# Antibody edits against a YciI-like protein

The target is a YciI-like protein from Pseudomonadota.

Target sequence: MKNIFVVILRYIVPIETIDEYRSAHLNFLDHLYTKGVFITSGTQNPRSGGIMLAKAENRSALKTILAEDPFNVHNLAEYQIIEFTPTRYSEKFKAILDETQ

Starting antibody Fv, numbered sequentially along each chain: VH: EVQLQESGPSLVKPSQTLSLTCSVTGDSIRSREWSWIRKFPGNKLEYMGYIFADGSTYYHPSLKSRISITRDTSKNQYYLQLNSVTTEDTATYYCARLNFDYWGQGTSVTVSS VL: DIVLTQSPATLSVTPGDSVSLSCRASQSVGLALHWYQQKSHESPRLLIKYASELESGIPSRFSGSGSGTDFTLSINSVETEDFGMYFCQQDFSPHPTFGGGTKLEIK

Here is the predicted structure of the unmutated complex.
């Protein structure tokens, strides 16, 4: 069973600049959803950053993937990666944990 | 299967507002991002803007003063309004999903007196 | 804006020929370069995403290569249904831009 990663983005530029790159960032996320890397993602409320839930081989592999995020490439956000081992989960979430990628 | 269909007038007079509707089936507009793109005579494609899943919008800087993209999630539709049109706005208008993997058929709009 | 320059503007070929279409970006777009086909009276159709990834349902005679500023769409053994316009598009910069297109036509 692969570990789960919480990725927390904190915007370090004005929201107007974030909005300029938002479409590129979302396309990056969609690409990785199709590859099974991201489980879910969303904008923080209030809007100060984003959160992504990911499956990856390991922390280093995830860092390499995240280096291609337009928000990262253009230095628009800081990234925090929190790894954890799921020990309790709902029945529907078990299917996500059992997926091979 | 995601399907998009544009509707609206084919002829608009200069200085008027162009209003178009995109009807979406096979996906919820609430859960995704949607765009308007236009193709000018001569095959030049230009994105116009996006409406994001949270309802916020981003517009091409050249259009920002006169464009509005809105949505009605209960009808699964989103809309383009382009104010103060000129003959230079004559184009085929497309709605498309953000990553441009699904496009509408396009609707030809002529701006002419 | 990142300018995408496509060449040639028109390419006349016979069915069965193999062809390559070029897209050059005014600055690096990494791998964020995508290819579309548009036939007469149709909407654009995504062929290749992220320079080289074939979209589901697209024939394997289509392929893409390149990174940074220089990109190529290749068609091995052109078929009659392949004639039409081909556009490249980038989504690396603040807003996407499209190339001017290459028309693939029958000789």
């Amino acid at each position: 069973m692969k570990n789960i990663f919480v990725v927390i983005l904190r915007y370090i530029v004005p929201i107007e600049t974030i909005d300029e790159y938002r479409s590129a960032h979302l396309n990056f996320l969609d690409h990785l959803y199709t590859k099974g890397v991201f489980i879910t993602s969303g904008t923080q409320n209030p809007r100060s950053g984003g959160i992504m839930l990911a499956k990856a081989e390991n922390r280093s592999a995830l860092k390499t993937i995240l280096a291609e995020d337009p928000f990262n490439v253009h230095n628009l956000a800081e990234y925090q990666i929190i790894e954890f081992t799921p020990t309790r989960y709902s029945e529907k979430f078990k299917a996500i944990l059992d997926e091979t990628q | 299967e995601v399907q998009l269909q544009e509707s609206g007038p084919s002829l608009v007079k200069p200085s008027q507002t162009l209003s178009l509707t995109c009807s979406v089936t096979g996906d919820s507009i609430r859960s995704r991002e949607w765009s308007w793109i236009r193709k000018f005579p001569g095959n030049k494609l230009e994105y116009m803007g996006y409406i994001f899943a949270d309802g916020s919008t981003y517009y091409h800087p050249s259009l920002k003063s006169r464009i509005s993209i809105t949505r009605d999630t209960s009808k699964n539709q989103y809309y383009l309004q382009l104010n103060s049109v000129t003959t230079e706005d004559t184009a085929t208008y497309y709605c498309a999903r953000l990553n441009f993997d699904y496009w509408g058929q396009g609707t030809s709009v002529t701006v002419s007196s | 804006d990142i300018v995408l320059t496509q060449s040639p503007a028109t390419l006349s070929v016979t069915p069965g020929d193999s062809v390559s279409l070029s897209c050059r970006a005014s600055q690096s777009v990494g791998l964020a370069l995508h290819w579309y086909q548009q036939k007469s009276h149709e909407s654009p159709r995504l062929l290749i995403k992220y320079a080289s990834e074939l979209e589901s349902g697209i024939p394997s005679r289509f392929s893409g290569s390149g990174s940074g500023t220089d990109f190529t769409l290749s068609i091995n053994s052109v078929e009659t249904e392949d004639f039409g316009m081909y556009f490249c598009q980038q989504d690396f910069s603040p807003h996407p831009t499209f190339g001017g297109g290459t028309k693939l036509e029958i000789k």

All structures and binding outcomes here are computed predictions, not measurements.

## Mutant 1

With heavy-chain Leu98Ser and light-chain Tyr50Arg, does the antibody hold on as well as before?

Result: No, it is predicted to hold on less well. In the starting design, our first template, Leu98 rests against target Ser23, Leu26 and Asn27, while Tyr50 meets His31 and hydrogen-bonds to the Asn27 backbone. The mutant has no reliable pose, and either edit could be responsible.

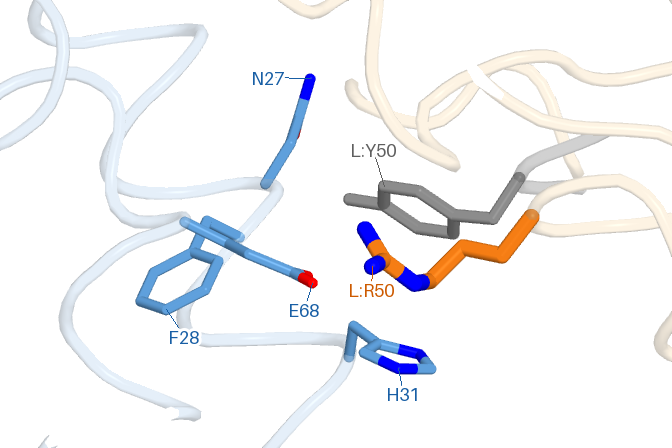
Light-chain Tyr50Arg near target Asn27 and His31, with the old side chain gray, the new one orange and target residues blue. Each close-up shows one of several predicted models, with close polar atoms joined by dashes; the text goes by what most predictions agree on, which may be fewer bonds.

## Mutant 2

Does heavy-chain Tyr50Arg favour binding or disfavour it?

Result: It strongly disfavours predicted binding. This CDR-H2 tyrosine lies against target Ser23, and with arginine the placement becomes uncertain. A charge may be hard to accommodate here.

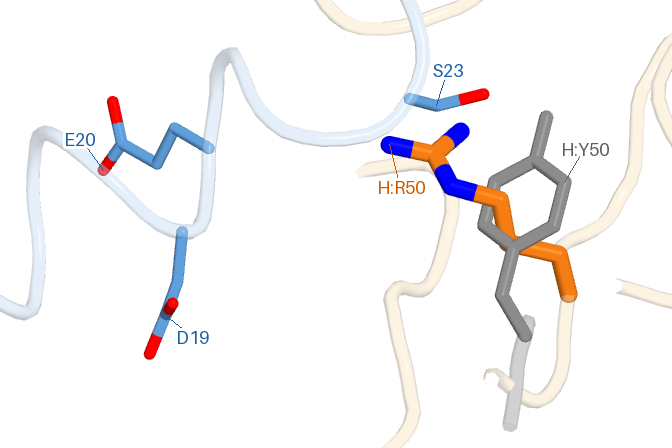
Heavy-chain Tyr50Arg near target Asp19, Glu20 and Ser23.

## Mutant 3

Is heavy-chain Tyr50Phe bad news for binding?

Result: No, the predicted news is neutral. Phenylalanine keeps the contact with target Ser23, suggesting that the hydroxyl is dispensable. The template retains tyrosine.

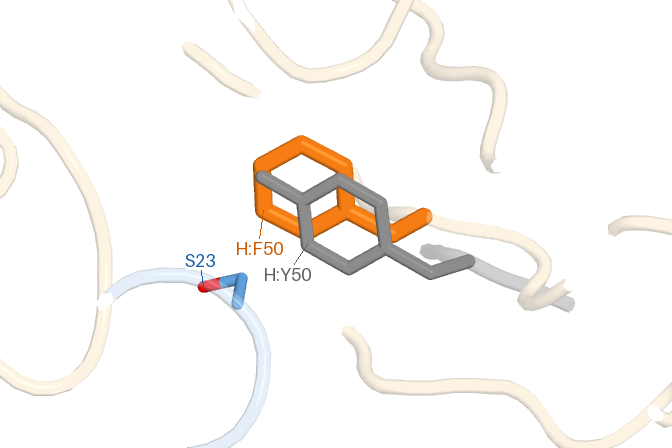
Heavy-chain Tyr50Phe beside target Ser23.

## Mutant 4

Does the heavy-chain Asp54Arg variant still grip the target as well?

Result: No, its predicted hold is far weaker. Asp54 in CDR-H2 forms a salt bridge with target Arg22. The mutant cannot be placed reliably, plausibly because two positive charges would now face each other.

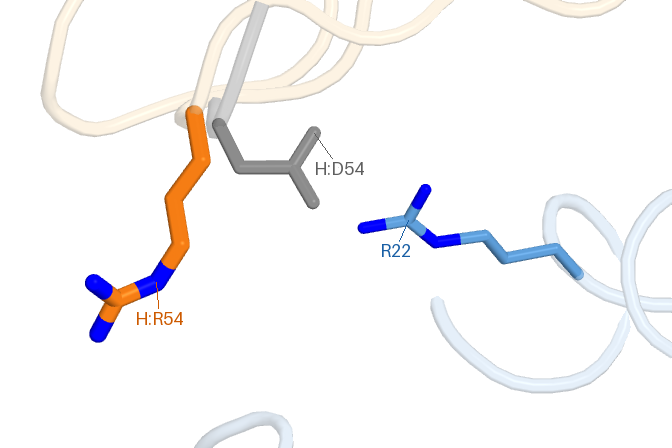
Heavy-chain Asp54Arg near target Arg22, laid onto the template's pose.

## Mutant 5

Do heavy-chain Phe52Asp and light-chain Pro94Leu help binding or hinder it?

Result: They hinder it greatly in the prediction. Phe52 covers target Arg22 and Leu26, and Pro94 sits against Glu20 and Tyr21. A charge beside leucine or extra bulk at 94 could hurt, but no dependable pose emerges to clarify this.

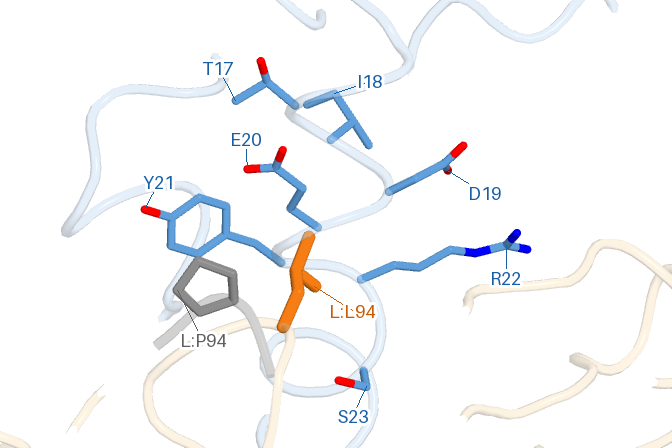
Light-chain Pro94Leu near target Glu20 and Tyr21, laid onto the template's pose.

## Mutant 6

Are heavy-chain Phe52Ser and Tyr58Ala bad news?

Result: Yes, predicted binding suffers badly. Two CDR-H2 rings go at once, one from target Arg22 and Leu26, the other from Asp19 and Glu20. The pose becomes uncertain, perhaps through their combined loss.

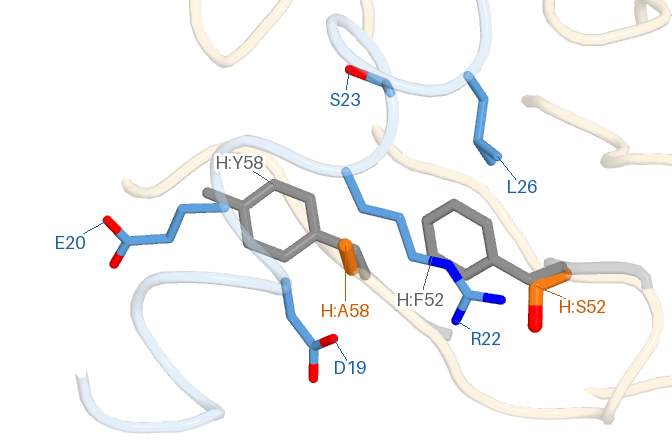
Heavy-chain Phe52Ser and Tyr58Ala near target Asp19, Glu20, Arg22 and Leu26.

## Mutant 7

Does the heavy-chain Tyr58Glu variant hold on as well as the template?

Result: Yes, about as well in the model. Glutamate only grazes target Asp19 and Glu20, where tyrosine was packed, while heavy-chain Phe52 picks up Ser23. The ring at 58 seems expendable on its own, though the template keeps it.

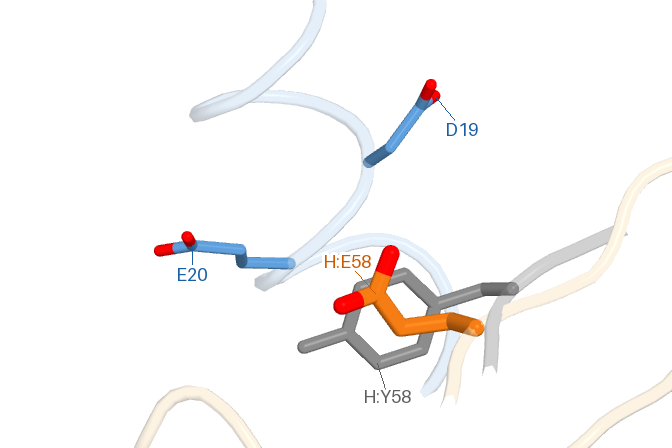
Heavy-chain Tyr58Glu beside target Asp19 and Glu20.

## Mutant 8

Do heavy-chain Tyr50Lys and Asp54Trp favour binding or disfavour it?

Result: They sharply disfavour computed binding, leaving no trustworthy pose. A charge replaces the ring against target Ser23, and Arg22 loses its acidic partner. Both echo earlier losses, but their shares cannot be separated.

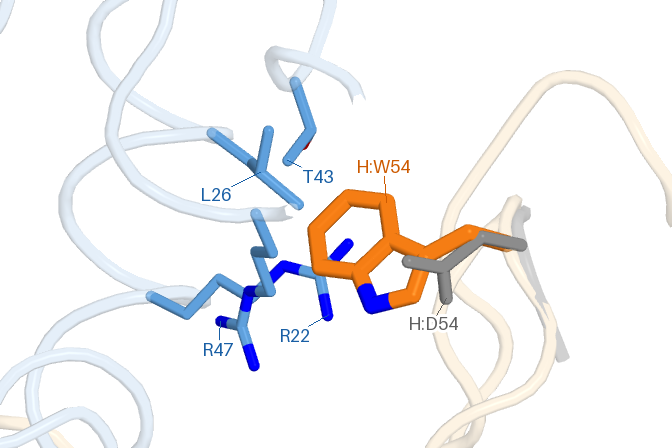
Heavy-chain Asp54Trp near target Arg22 and Leu26, laid onto the template's pose.

## Mutant 9

Do light-chain Asp91Ser and Pro94Ala spell trouble for binding?

Result: No, good news: predicted binding rises. In CDR-L3, Ser91 still touches target Asn27 but lacks aspartate's hydrogen bond, and Ala94 keeps proline's contacts with Glu20 and Tyr21. Light-chain Phe92 gains a backbone hydrogen bond to target His74, so the loop may settle better. Both edits enter the template.

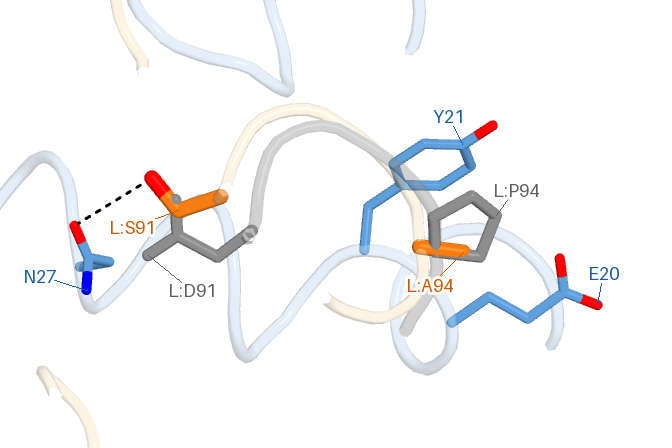
Light-chain Asp91Ser and Pro94Ala with target Glu20, Tyr21 and Asn27.

## Mutant 10

With heavy-chain Arg32Val and Tyr50Glu plus light-chain Ser91Asp, is the hold as good as before?

Result: No, it is predicted to be much poorer, with no settled pose. The edits remove the arginine that initially pairs with target Asp30, put a charge by Ser23 and restore the acid by Asn27. Any of them could contribute.

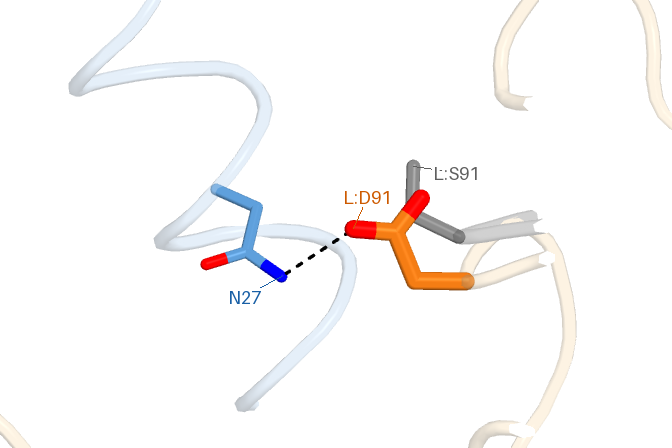
Light-chain Ser91Asp beside target Asn27.

## Mutant 11

Does light-chain Phe92Leu favour binding or disfavour it?

Result: It strongly favours predicted binding. Phenylalanine packs against target Val73 and His74, whereas leucine meets Pro70 and Val73, keeping the backbone hydrogen bond to His74. A branched aliphatic side chain probably fits this nonpolar patch better than a flat ring. Leu92 joins the template.

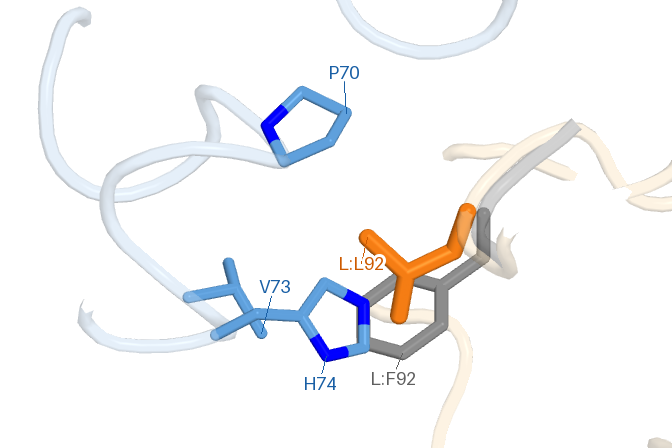
Light-chain Phe92Leu with target Pro70, Val73 and His74.

## Mutant 12

Are heavy-chain Ser56Tyr and Asn99Ser, with light-chain Glu53Asp, bad news for binding?

Result: No, modelled binding improves. Tyr56 trades serine's hydrogen bond to target Arg22 for packing against Asp19 and Arg22. Position 99 still only brushes Asn27 and Asp30. Asp53 stops packing against His31 but retains the hydrogen bond to it and the salt bridge to Lys35. The added ring may help, though no edit is isolated. All three are carried forward.

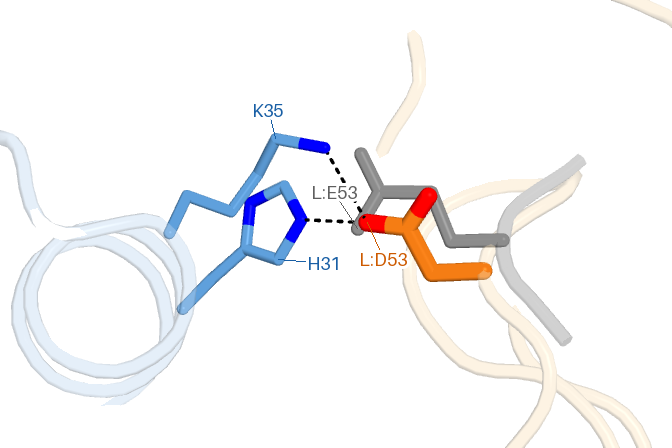
Light-chain Glu53Asp with target His31 and Lys35.

## Mutant 13

Does the heavy-chain Phe52Ala variant still hold onto the target as well?

Result: Yes, about as well by prediction. Phenylalanine spans target Arg22, Ser23 and Leu26, while alanine scarcely reaches Arg22. Heavy-chain Tyr56 gains a hydrogen bond to the target Asp19 backbone, which may compensate. The template is unchanged.

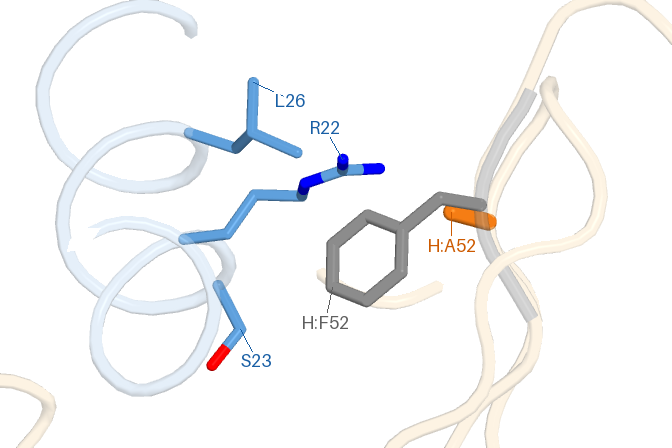
Heavy-chain Phe52Ala near target Arg22, Ser23 and Leu26.

## Mutant 14

Do heavy-chain Phe52Ile and light-chain Ser91Glu help or hinder?

Result: They greatly hinder predicted binding. Ile52 keeps only target Arg22, while heavy-chain Tyr56 loses Arg22 and Leu98 loses Leu26. Glu91 adds a hydrogen bond to Asn27, apparently too little to offset the disturbed packing.

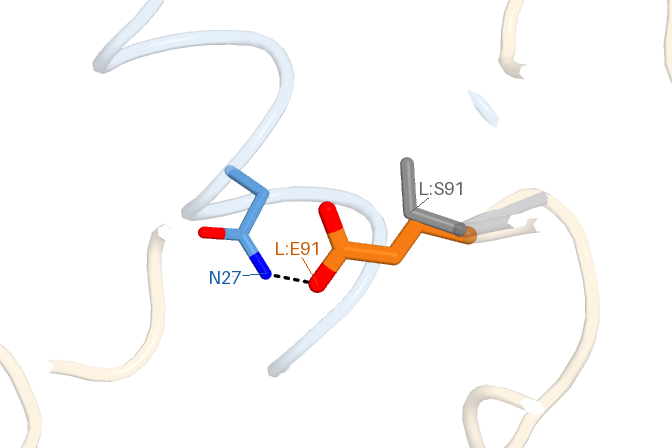
Light-chain Ser91Glu beside target Asn27.

## Mutant 15

Are heavy-chain Phe100Leu and light-chain Leu31Thr bad news?

Result: No, the computed effect is neutral. Neither residue at 100 steadily contacts the target. In CDR-L1, Thr31 hydrogen-bonds to target Glu68, which leucine only skims, but the bond may merely replace one with water. Neither edit is kept.

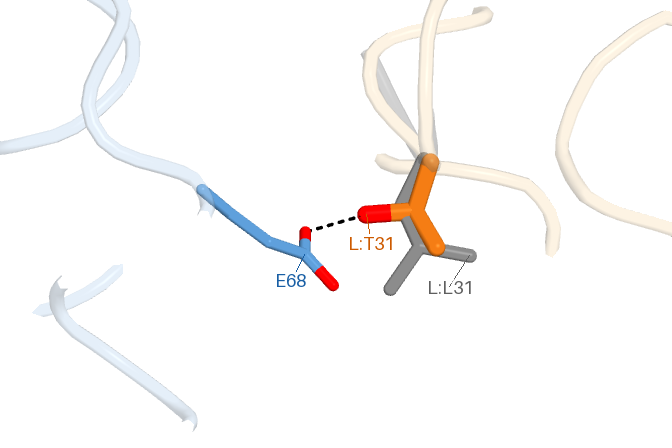
Light-chain Leu31Thr beside target Glu68.

## Mutant 16

With heavy-chain Phe52Asn and light-chain Ala94Met, does the antibody hold on as well?

Result: No, far less well in the prediction. Met94 keeps alanine's contacts with target Glu20 and Tyr21, but Asn52 has no lasting contact. Heavy-chain Asp54 loses its salt bridge to Arg22, and Tyr56 leaves Asp19 and Arg22. Either edit might be displacing CDR-H2.

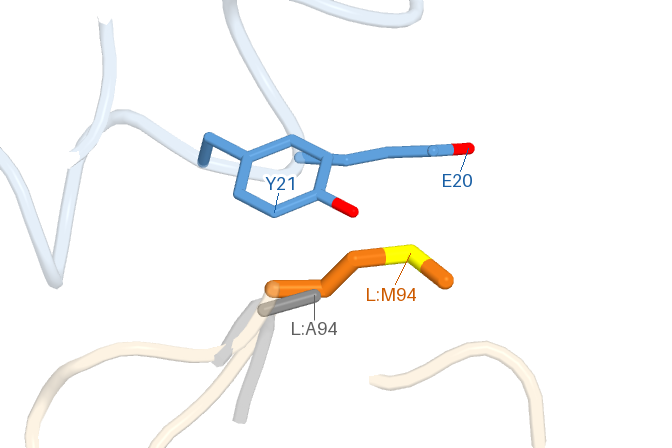
Light-chain Ala94Met with target Glu20 and Tyr21.

## Mutant 17

Do heavy-chain Phe52Tyr and light-chain Ser91Leu favour binding or disfavour it?

Result: They disfavour predicted binding. Tyr52 adds hydrogen bonds to the backbone of target Asp19 and Ser23, and Leu91 still touches Asn27. However, heavy-chain Tyr56 loses Arg22 and Leu98 loses Asn27, so the larger side chains may crowd their neighbours.

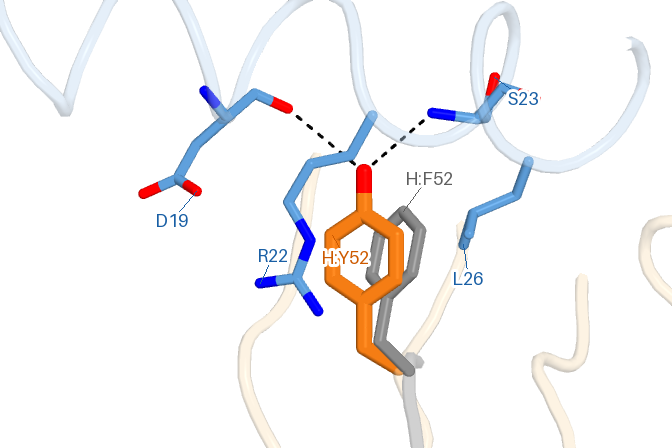
Heavy-chain Phe52Tyr with target Asp19, Arg22, Ser23 and Leu26.

## The best design

Mutant 12 is the best overall, with predicted binding far better than the start and a confidently modelled interface. It carries heavy-chain Ser56Tyr and Asn99Ser, and light-chain Glu53Asp, Asp91Ser, Phe92Leu and Pro94Ala.

Final sequence: VH: EVQLQESGPSLVKPSQTLSLTCSVTGDSIRSREWSWIRKFPGNKLEYMGYIFADGYTYYHPSLKSRISITRDTSKNQYYLQLNSVTTEDTATYYCARLSFDYWGQGTSVTVSS VL: DIVLTQSPATLSVTPGDSVSLSCRASQSVGLALHWYQQKSHESPRLLIKYASDLESGIPSRFSGSGSGTDFTLSINSVETEDFGMYFCQQSLSAHPTFGGGTKLEIK

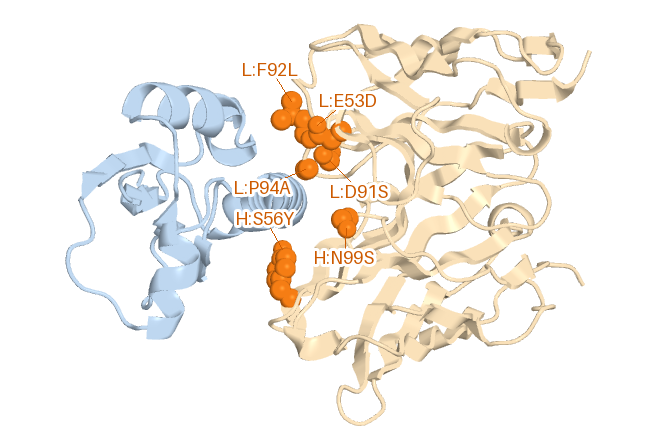
The final complex, with the target pale blue, the antibody pale orange and side chains that differ from the start as orange spheres.

## What does this target want from a binder?

On the heavy chain, the predictions favour an aromatic ring at 50 against target Ser23 and an acid at 54 facing Arg22. The best design also places Tyr56 over target Asp19 and Arg22, and Leu98 against Ser23, Leu26 and Asn27. Heavy-chain Phe52 and Tyr58 add packing, but each tolerates a single replacement, alanine and glutamate respectively.

On the light chain, the clearest predicted preference is leucine at 92, against target Pro70 and Val73. Small residues at 91 and 94 appear to suit target Asn27 and the Glu20–Tyr21 patch, although they are only tested together. Light-chain Tyr50 and Asp53 engage target His31, with the acid also pairing with Lys35.

The predictions argue against charge at heavy-chain 50, a positive residue facing target Arg22 and, less certainly, bulk at light-chain 91 or 94. They do not reliably reward extra hydrogen bonds, particularly when neighbouring packing is lost.